Biochemist: The target is a bacterial cyclic nucleotide-binding domain-containing protein.

Target sequence: MDTVKALKQSPLFADFSDREIGSVVETARERSFAKGEKIIEEGAEGGRAFYVLLDGTAQARKGDIVLADFGPGDYFGEMALLLEDTPRTADVLATGDTHCLLITSWDLRALIKVHPRAGDKIMAELANRFHNNLMAELDSRLRSSDPAPGD

Starting minibinder: QSELAELIYEFLKAKGEEKRKLYEKIHEELQKEIEERIKESGASEEIKEEIYRYIDRIEQILMKKVEKQ

This is the structural model for those sequences.
């Protein structure tokens, strides 16, 4: 597995220089999950962390509702990180064996301080993710012919 | 790039009064977009309530950033 290559596939880090990518790799930790494991659930480990999927697949769910599918280069869990103190409201499950890079809010804030240009790009990408997530959630709920299950 | 995404991006960068102005623009644009999509969809009242609760949570999160900045 090539962590640098996977990070460059991610929209969040696509415009990072090799030095900026090196800082991410030095700061972050790798974690592996077996198919079916919850990567994120309410009260996530290590405070508020987000994950960059290096290899494998994962899926965001709220109860039985599928919210998103993830592959290599995708990231998830970023909303709680960006908005601090926002609780996790969805599960993320490995749908195949996965390898992830785990980045805490502390790690990301430190990276942004050292690399302010990269920080601006992260904010732009997170804004796009917010918008896309809002519209996808809206569209998903509106396409249901039945009322959504409770909560 | 949608207009709403650009507003969110500028909101995340802004501070003080400018951030508050951008929050207001985001609220207006988001409410307009949601209302139009809901009307076109024919969604049930239960689905409408879920959507507005979801959007309200998002706007509360954004308002917390205005208060912190």
């Amino acid at each position: 597995m090539d962590t640098v290559k996977a990070l460059k596939q991610s929209p969040l880090f696509a415009d990072f220089s090799d030095r900026e990518i090196g800082s991410v790799v030095e700061t972050a930790r790798e974690r592996s999950f077996a198919k079916g494991e919850k990567i994120i659930e309410e009260g996530a480990e290590g405070g508020r962390a987000f994950y960059v999927l290096l290899d494998g697949t994962a899926q965001a769910r709220k109860g039985d509702i599928v919210l998103a599918d993830f592959g290599p280069g995708d990231y998830f869990g970023e909303m709680a990180l960006l908005l601090e103190d926002t609780p996790r409201t969805a599960d993320v499950l490995a749908t195949g064996d996965t390898h992830c890079l785990l980045i805490t809010s502390w790690d990301l804030r430190a990276l942004i301080k050292v690399h302010p240009r990269a920080g601006d790009k992260i904010m732009a990408e997170l804004a796009n993710r917010f918008h896309n997530n809002l519209m996808a959630e809206l569209d998903s709920r509106l396409r249901s012919s039945d009322p959504a299950p409770g909560d | 790039q949608s207009e709403l995404a650009e507003l969110i991006y500028e909101f995340l960068k802004a501070k003080g009064e400018e951030k508050r102005k951008l929050y207001e623009k985001i609220h207006e644009e988001l409410q307009k977009e949601i209302e139009e999509r809901i009307k076109e969809s024919g969604a049930s009242e239960e689905i409408k309530e879920e959507i507005y609760r979801y959007i309200d949570r998002i706007e509360q999160i954004l308002m917390k950033k205005v208060e912190k900045q």

All structures and effects on binding discussed here are computed predictions, not measurements. What does p.Ile34Asn/p.Arg37Lys do to the binder?

Structural biologist: In binder helix 2, Ile34 grazes target Leu138, while Arg37 lies against target Met135 and Leu138 and forms a salt bridge with Asp139. Predicted affinity falls sharply, and the variant cannot be placed reliably on the target. Lysine keeps the charge but may lack arginine's reach, and asparagine may weaken the helix.

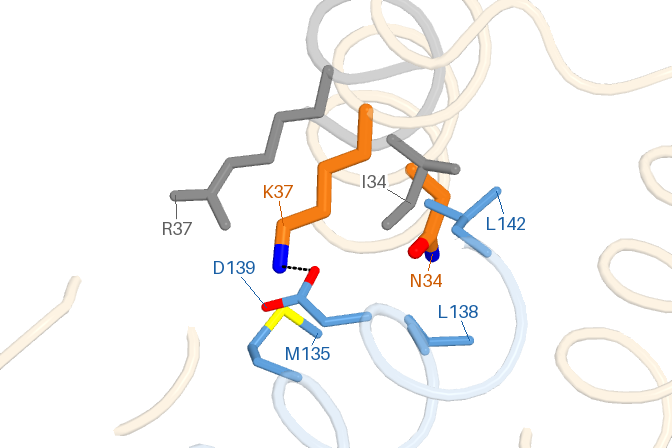
Binder p.Ile34Asn/p.Arg37Lys, with old side chains gray, new ones orange, and target Met135, Leu138, Asp139 and Leu142 blue. Here and below, any dashes link polar atoms that lie close in one sampled model; the text follows the consensus of the predictions, so the two can differ.

Biochemist: What about p.Ser2Asn/p.Ser41Trp/p.Ile47Gln?

Structural biologist: Binder Ser2 hydrogen-bonds to target His131, Ser41 meets target Leu142, and Ile47 skims the region around it. Predicted affinity is essentially unchanged. Trp41 covers target Leu142 and Arg143, and Gln47 bonds to the target backbone, but the His131 bond and binder Glu50's salt bridge disappear. These changes may cancel out.

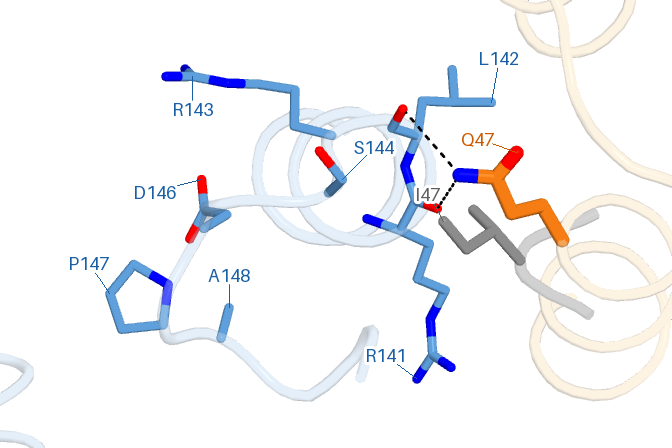
Binder p.Ile47Gln with target Arg141, Leu142, Ser144 and Asp146.

Biochemist: And p.Tyr9Lys/p.Lys13Leu/p.Glu50Tyr?

Structural biologist: In helix 1, Tyr9 hydrogen-bonds to target Asp120 and rests on Met123 and Ala124, with binder Lys13 also touching Met123. Glu50, in helix 3, pairs with target Arg141. The result is a predicted loss, with no dependable bound arrangement. Removing the Tyr9 ring may cost packing, but the three effects cannot be separated.

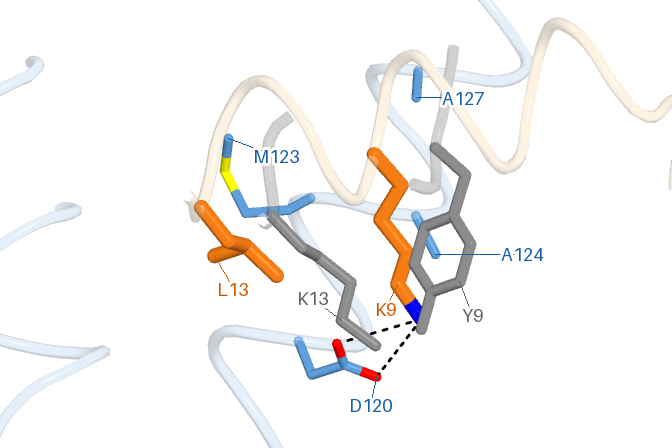
Binder p.Tyr9Lys/p.Lys13Leu with target Asp120, Met123, Ala124 and Ala127.

Biochemist: How does p.Glu33Gln/p.Ile58Gly fare?

Structural biologist: Glu33 in helix 2 contacts target Met135, and Ile58 in helix 3 contacts target Leu134. The pair is predicted to impair binding severely, leaving the binder's placement uncertain. Glycine removes a hydrophobic side chain and tends to destabilize helices, so both interface and fold may suffer.

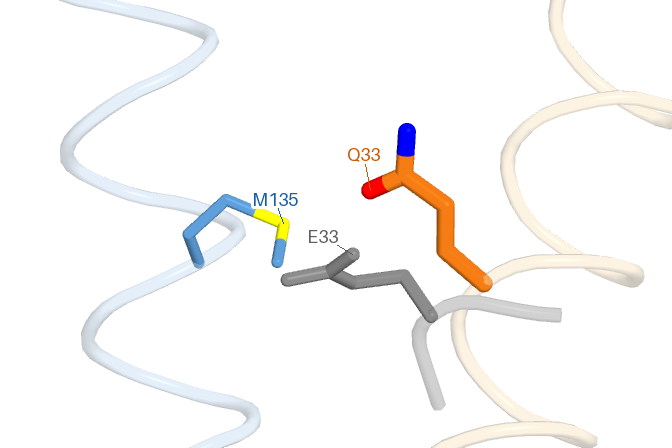
Binder p.Glu33Gln with target Met135.

Biochemist: What happens with p.Lys13Met/p.Ile34Tyr?

Structural biologist: Binder Lys13 leans on target Met123, and Ile34 only just reaches target Leu138. Predicted affinity holds steady. Met13 and Tyr34 make much the same contacts as their predecessors, which suggests that touching Met123 requires no positive charge.

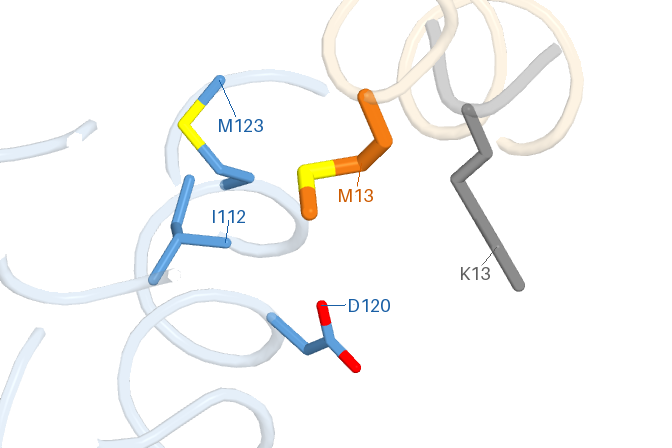
Binder p.Lys13Met with target Ile112, Asp120 and Met123.

Biochemist: And p.Ala43Glu/p.Arg57Tyr?

Structural biologist: Ala43, in a binder loop, brushes target Leu142, while Arg57 in helix 3 has no consistent partner on the target. Predicted affinity decreases. Glu43 settles against Leu142 and Tyr57 lightly touches target Thr86, so the contacts do not explain the loss.

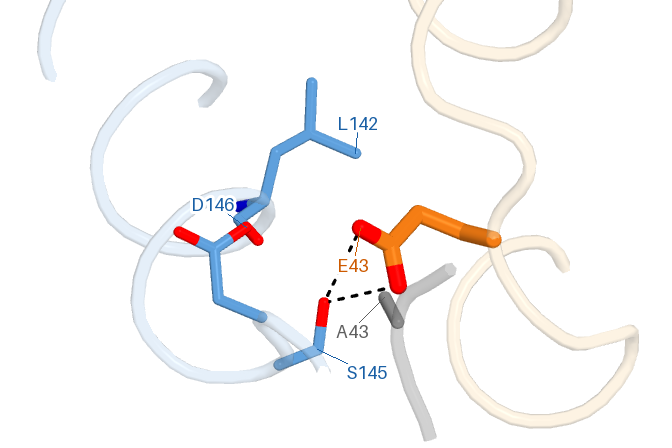
Binder p.Ala43Glu with target Leu142, Ser145 and Asp146.

Biochemist: What does p.Glu46His/p.Ile58Arg do?

Structural biologist: Both sit in helix 3, Glu46 against target Pro147 and Ile58 against target Leu134. There is a large predicted loss, and no trustworthy complex emerges. Arginine may bring charge into a hydrophobic spot. Together with the glycine variant, this hints that position 58 needs nonpolar bulk, though neither substitution occurs alone.

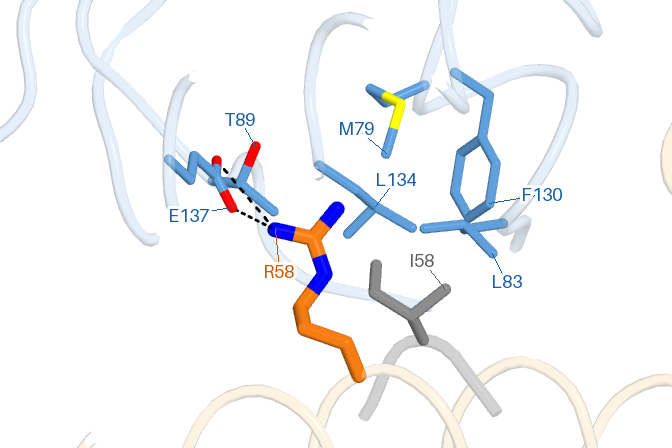
Binder p.Ile58Arg with target Leu83, Phe130, Leu134 and Glu137.

Biochemist: How about p.Lys65Gln/p.Lys68Leu?

Structural biologist: Near the end of helix 3, Lys65 bonds to the backbone of target Leu82 and contacts Leu83, while Lys68 grazes target Glu84 and Asp85. Predicted affinity rises, and this variant replaces the starting design as the current lead. Gln65 keeps Leu83 and bonds to the Glu84 backbone, and Leu68 brushes Glu84. Elsewhere, binder Leu30 gains target Leu134, and binder Tyr54 and Ile55 gain Leu138. The shifted grip on the target loop may seat the whole binder better.

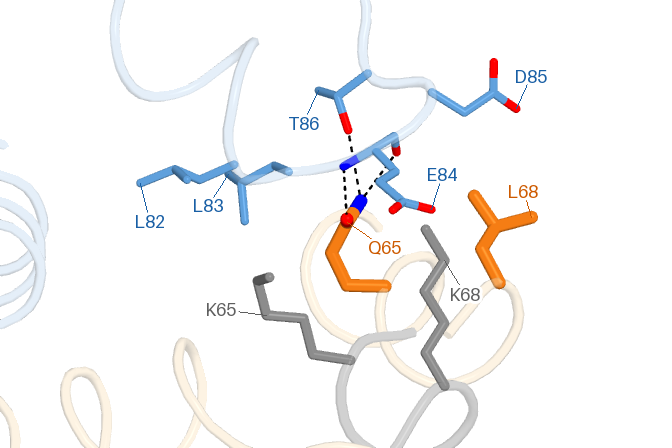
Binder p.Lys65Gln/p.Lys68Leu with target Leu82, Leu83, Glu84 and Asp85.

Biochemist: On that background, what about p.Lys13Met/p.Glu50Ser?

Structural biologist: Lys13 touches target Met123, and Glu50 forms the salt bridge with target Arg141. The pair is predicted to improve binding, so both join the current lead. Met13 retains Met123, Ser50 hydrogen-bonds to Arg141 through both side chain and backbone, and binder Ile47 now rests on target Leu142. The small serine may allow a closer approach. Met13's earlier neutral showing points toward Ser50, without isolating it.

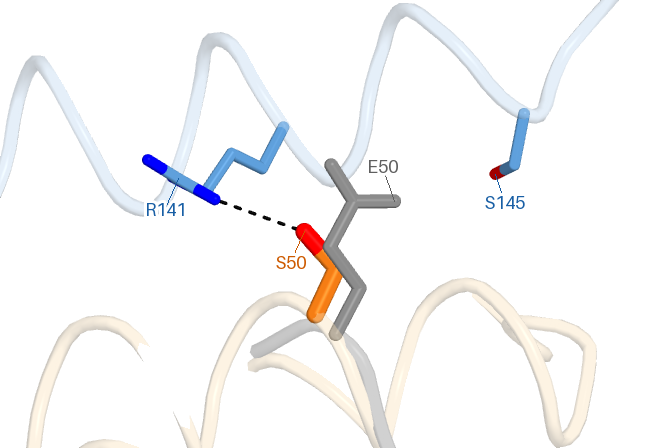
Binder p.Glu50Ser with target Arg141 and Ser145.

Biochemist: And p.Arg37Leu/p.Lys64Asn?

Structural biologist: Arg37 pairs with target Asp139. Lys64, in helix 3, lies along target Asp85, making a salt bridge and a hydrogen bond to its backbone. Predicted affinity falls steeply. Leu37 reaches target Leu138 and Leu142, but Asn64 makes no lasting contact. Added hydrophobic packing apparently cannot replace the charge pairs with these aspartates.

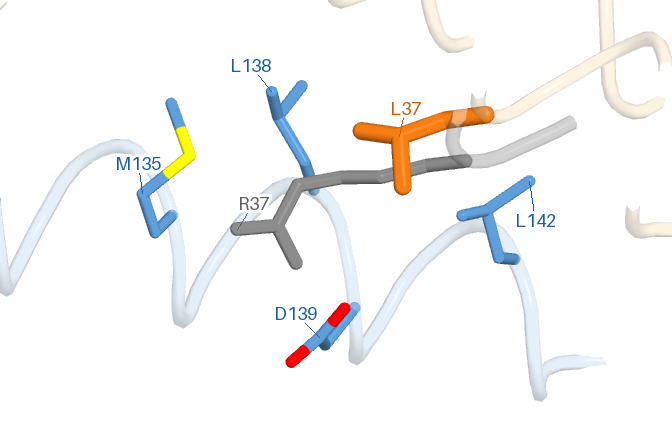
Binder p.Arg37Leu with target Met135, Leu138, Asp139 and Leu142.

Biochemist: What comes of p.Leu30Ile/p.Ile61Val?

Structural biologist: Leu30 in helix 2 meets target Leu134, and Ile61 in helix 3 meets target Leu83. This gives a predicted loss. Both replacements keep those partners, yet binder Tyr54 loses target Leu138 and Gln65 loses its bond to target Glu84. Small changes in shape may shift how the helices sit.

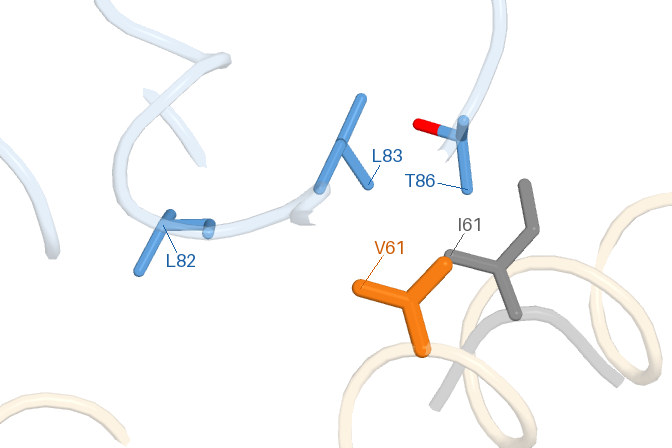
Binder p.Ile61Val with target Leu82, Leu83 and Thr86.

Biochemist: And p.Ile47Ala/p.Gln65His?

Structural biologist: At opposite ends of helix 3, Ile47 contacts target Leu142, and Gln65 holds target Leu83 and the Glu84 backbone. Predicted affinity decreases. Ala47 merely skims target Arg141 and Ser144, and His65 moves to target Leu82 without the hydrogen bond. Binder Lys64 also loses its packing against Asp85, so both ends of the helix may loosen.

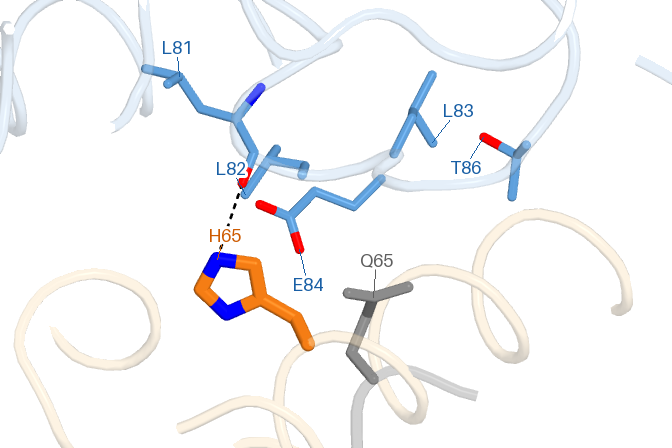
Binder p.Gln65His with target Leu82, Leu83 and Glu84.

Biochemist: How does p.Ile8Phe/p.Leu12Phe/p.Ile47Lys fare?

Structural biologist: In helix 1, Ile8 contacts target Ala127, Phe130 and His131, and Leu12 contacts target Leu82, Met123 and Ala127. Ile47 rests on target Leu142. Predicted affinity increases, making this the current lead. Phe8 meets target Phe130, His131 and Leu134, while Phe12 spans target Leu82, Leu83, Ala127 and Phe130. Binder Leu62 also gains Phe130. Lys47 keeps Leu142 and bonds to the target backbone there and at Ser144. The rings probably fill the hydrophobic surface between the target's loop and helix, though the lysine may share the credit.

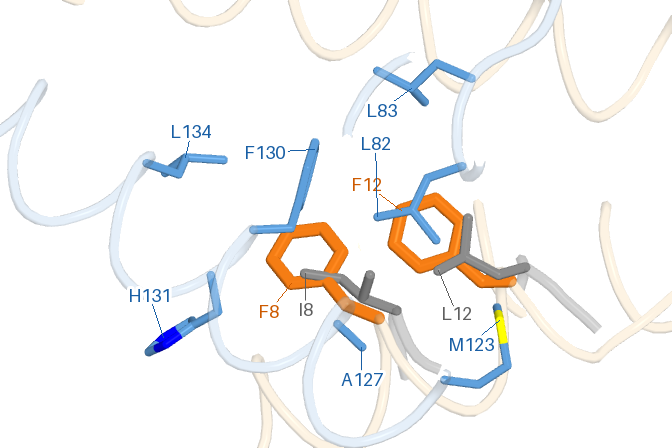
Binder p.Ile8Phe/p.Leu12Phe with target Leu82, Leu83, Ala127, Phe130, His131 and Leu134.

Biochemist: What about p.Phe8Val/p.Ile61Leu?

Structural biologist: Phe8 lies across target Phe130, His131 and Leu134, and Ile61 touches target Leu83 and Thr86. The variant is predicted to impair binding. Val8 reaches only target Ala127 and Phe130, Leu61 loses Thr86, and binder Phe12 loses Ala127. Valine seems too small for this patch, and leucine's different branching may fit the loop less well.

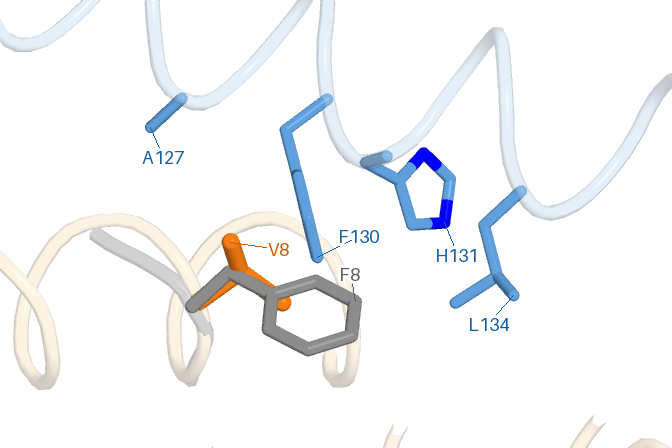
Binder p.Phe8Val with target Ala127, Phe130, His131 and Leu134.

Biochemist: And p.Leu4Phe/p.Tyr54His?

Structural biologist: Leu4 in helix 1 touches target His131, and Tyr54 in helix 3 covers target Glu137, Leu138 and Arg141. Predicted affinity falls. Phe4 keeps His131, while His54 adds a hydrogen bond to Arg141 but gives up Leu138. Binder Ser50 loses its backbone bond, and helix 1 contacts rearrange. Nonpolar contact with Leu138 may matter more than the new bond.

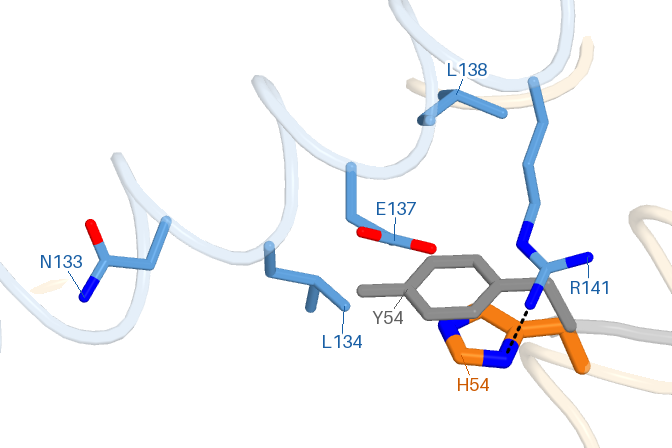
Binder p.Tyr54His with target Glu137, Leu138 and Arg141.

Biochemist: What happens with p.Ile34His/p.Ile51Arg/p.Tyr54Val?

Structural biologist: Ile34 grazes target Leu138, Ile51 in helix 3 contacts target Leu142, and Tyr54 covers target Glu137, Leu138 and Arg141. Predicted affinity stays about level, so the current lead stands. Val54 keeps those partners, suggesting that a ring is optional. Arg51 retains Leu142, bonds to the Leu138 backbone and pairs with target Asp139. Possibly offsetting this, His34 loses touch with the target, binder Leu30 loses Leu134, and binder Glu33 sits near the like-charged Asp139.

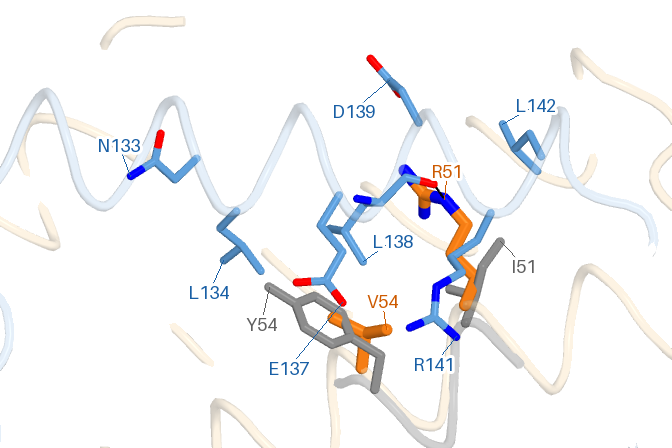
Binder p.Ile51Arg/p.Tyr54Val with target Glu137, Leu138, Asp139, Arg141 and Leu142.

Biochemist: And p.Tyr9Asn/p.Ala43Met/p.Ile61Phe?

Structural biologist: Tyr9 rests on target Met123 and Ala124, Ala43 brushes target Leu142, and Ile61 contacts target Leu83 and Thr86. The predicted loss is large. Asn9 trades Met123 for target Ala127, Met43 lies against Leu142, and Phe61 keeps only Leu83. Binder Ser50 loses its backbone bond, although other contacts form. Less bulk at 9 and more at 61 may spoil the fit, but the contacts do not fully explain so steep a drop.

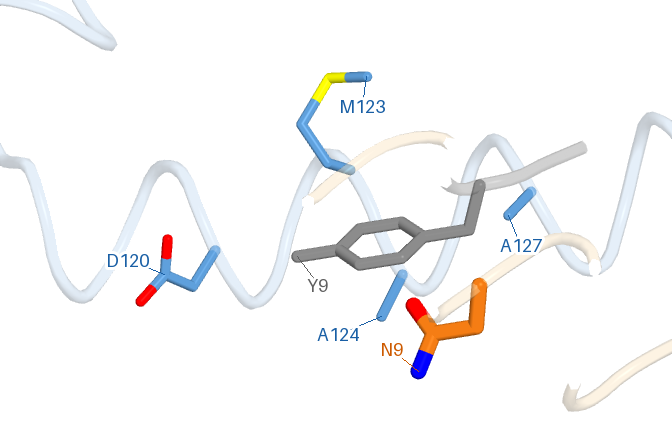
Binder p.Tyr9Asn with target Asp120, Met123, Ala124 and Ala127.

Biochemist: Which design comes out best overall?

Structural biologist: The one carrying p.Ile8Phe/p.Leu12Phe/p.Lys13Met/p.Ile47Lys/p.Glu50Ser/p.Lys65Gln/p.Lys68Leu. It shows a large predicted gain over the start, and its interface is modelled with confidence.

Its sequence: QSELAELFYEFFMAKGEEKRKLYEKIHEELQKEIEERIKESGASEEKKESIYRYIDRIEQILMKQVELQ

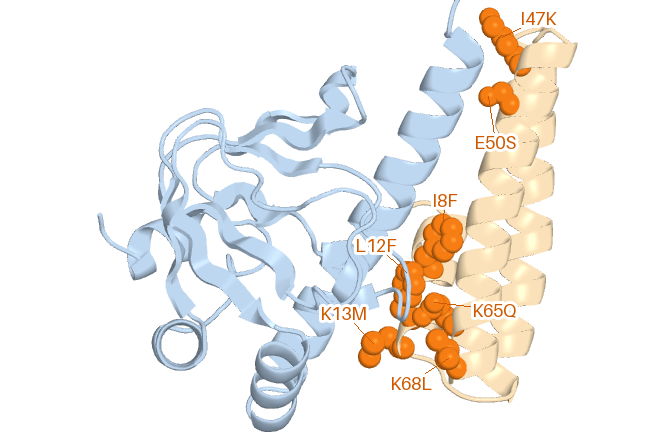
The whole final complex, with the target pale blue, the binder pale orange and side chains that differ from the start as orange spheres.

Biochemist: So what does this target want from a binder?

Structural biologist: The predictions favor a hydrophobic center with polar anchors around it, though each positional preference is inferred from combined substitutions. Phenylalanines at binder positions 8 and 12 cover the surface around target Phe130, with Tyr9 and Met13 over target Met123. Leucine at 30, isoleucine at 58 and 61, and a side chain at 54 that reaches target Leu138 complete the center.

At the edges, they favor Arg37 facing target Asp139 and Lys64 facing target Asp85, a small hydrogen-bonding serine at 50 beside target Arg141, and Lys47 and Gln65 bonding to the target backbone. They disfavor replacing Arg37, putting glycine or charge at 58, shrinking 8 or 9, and reshaping 61, even conservatively.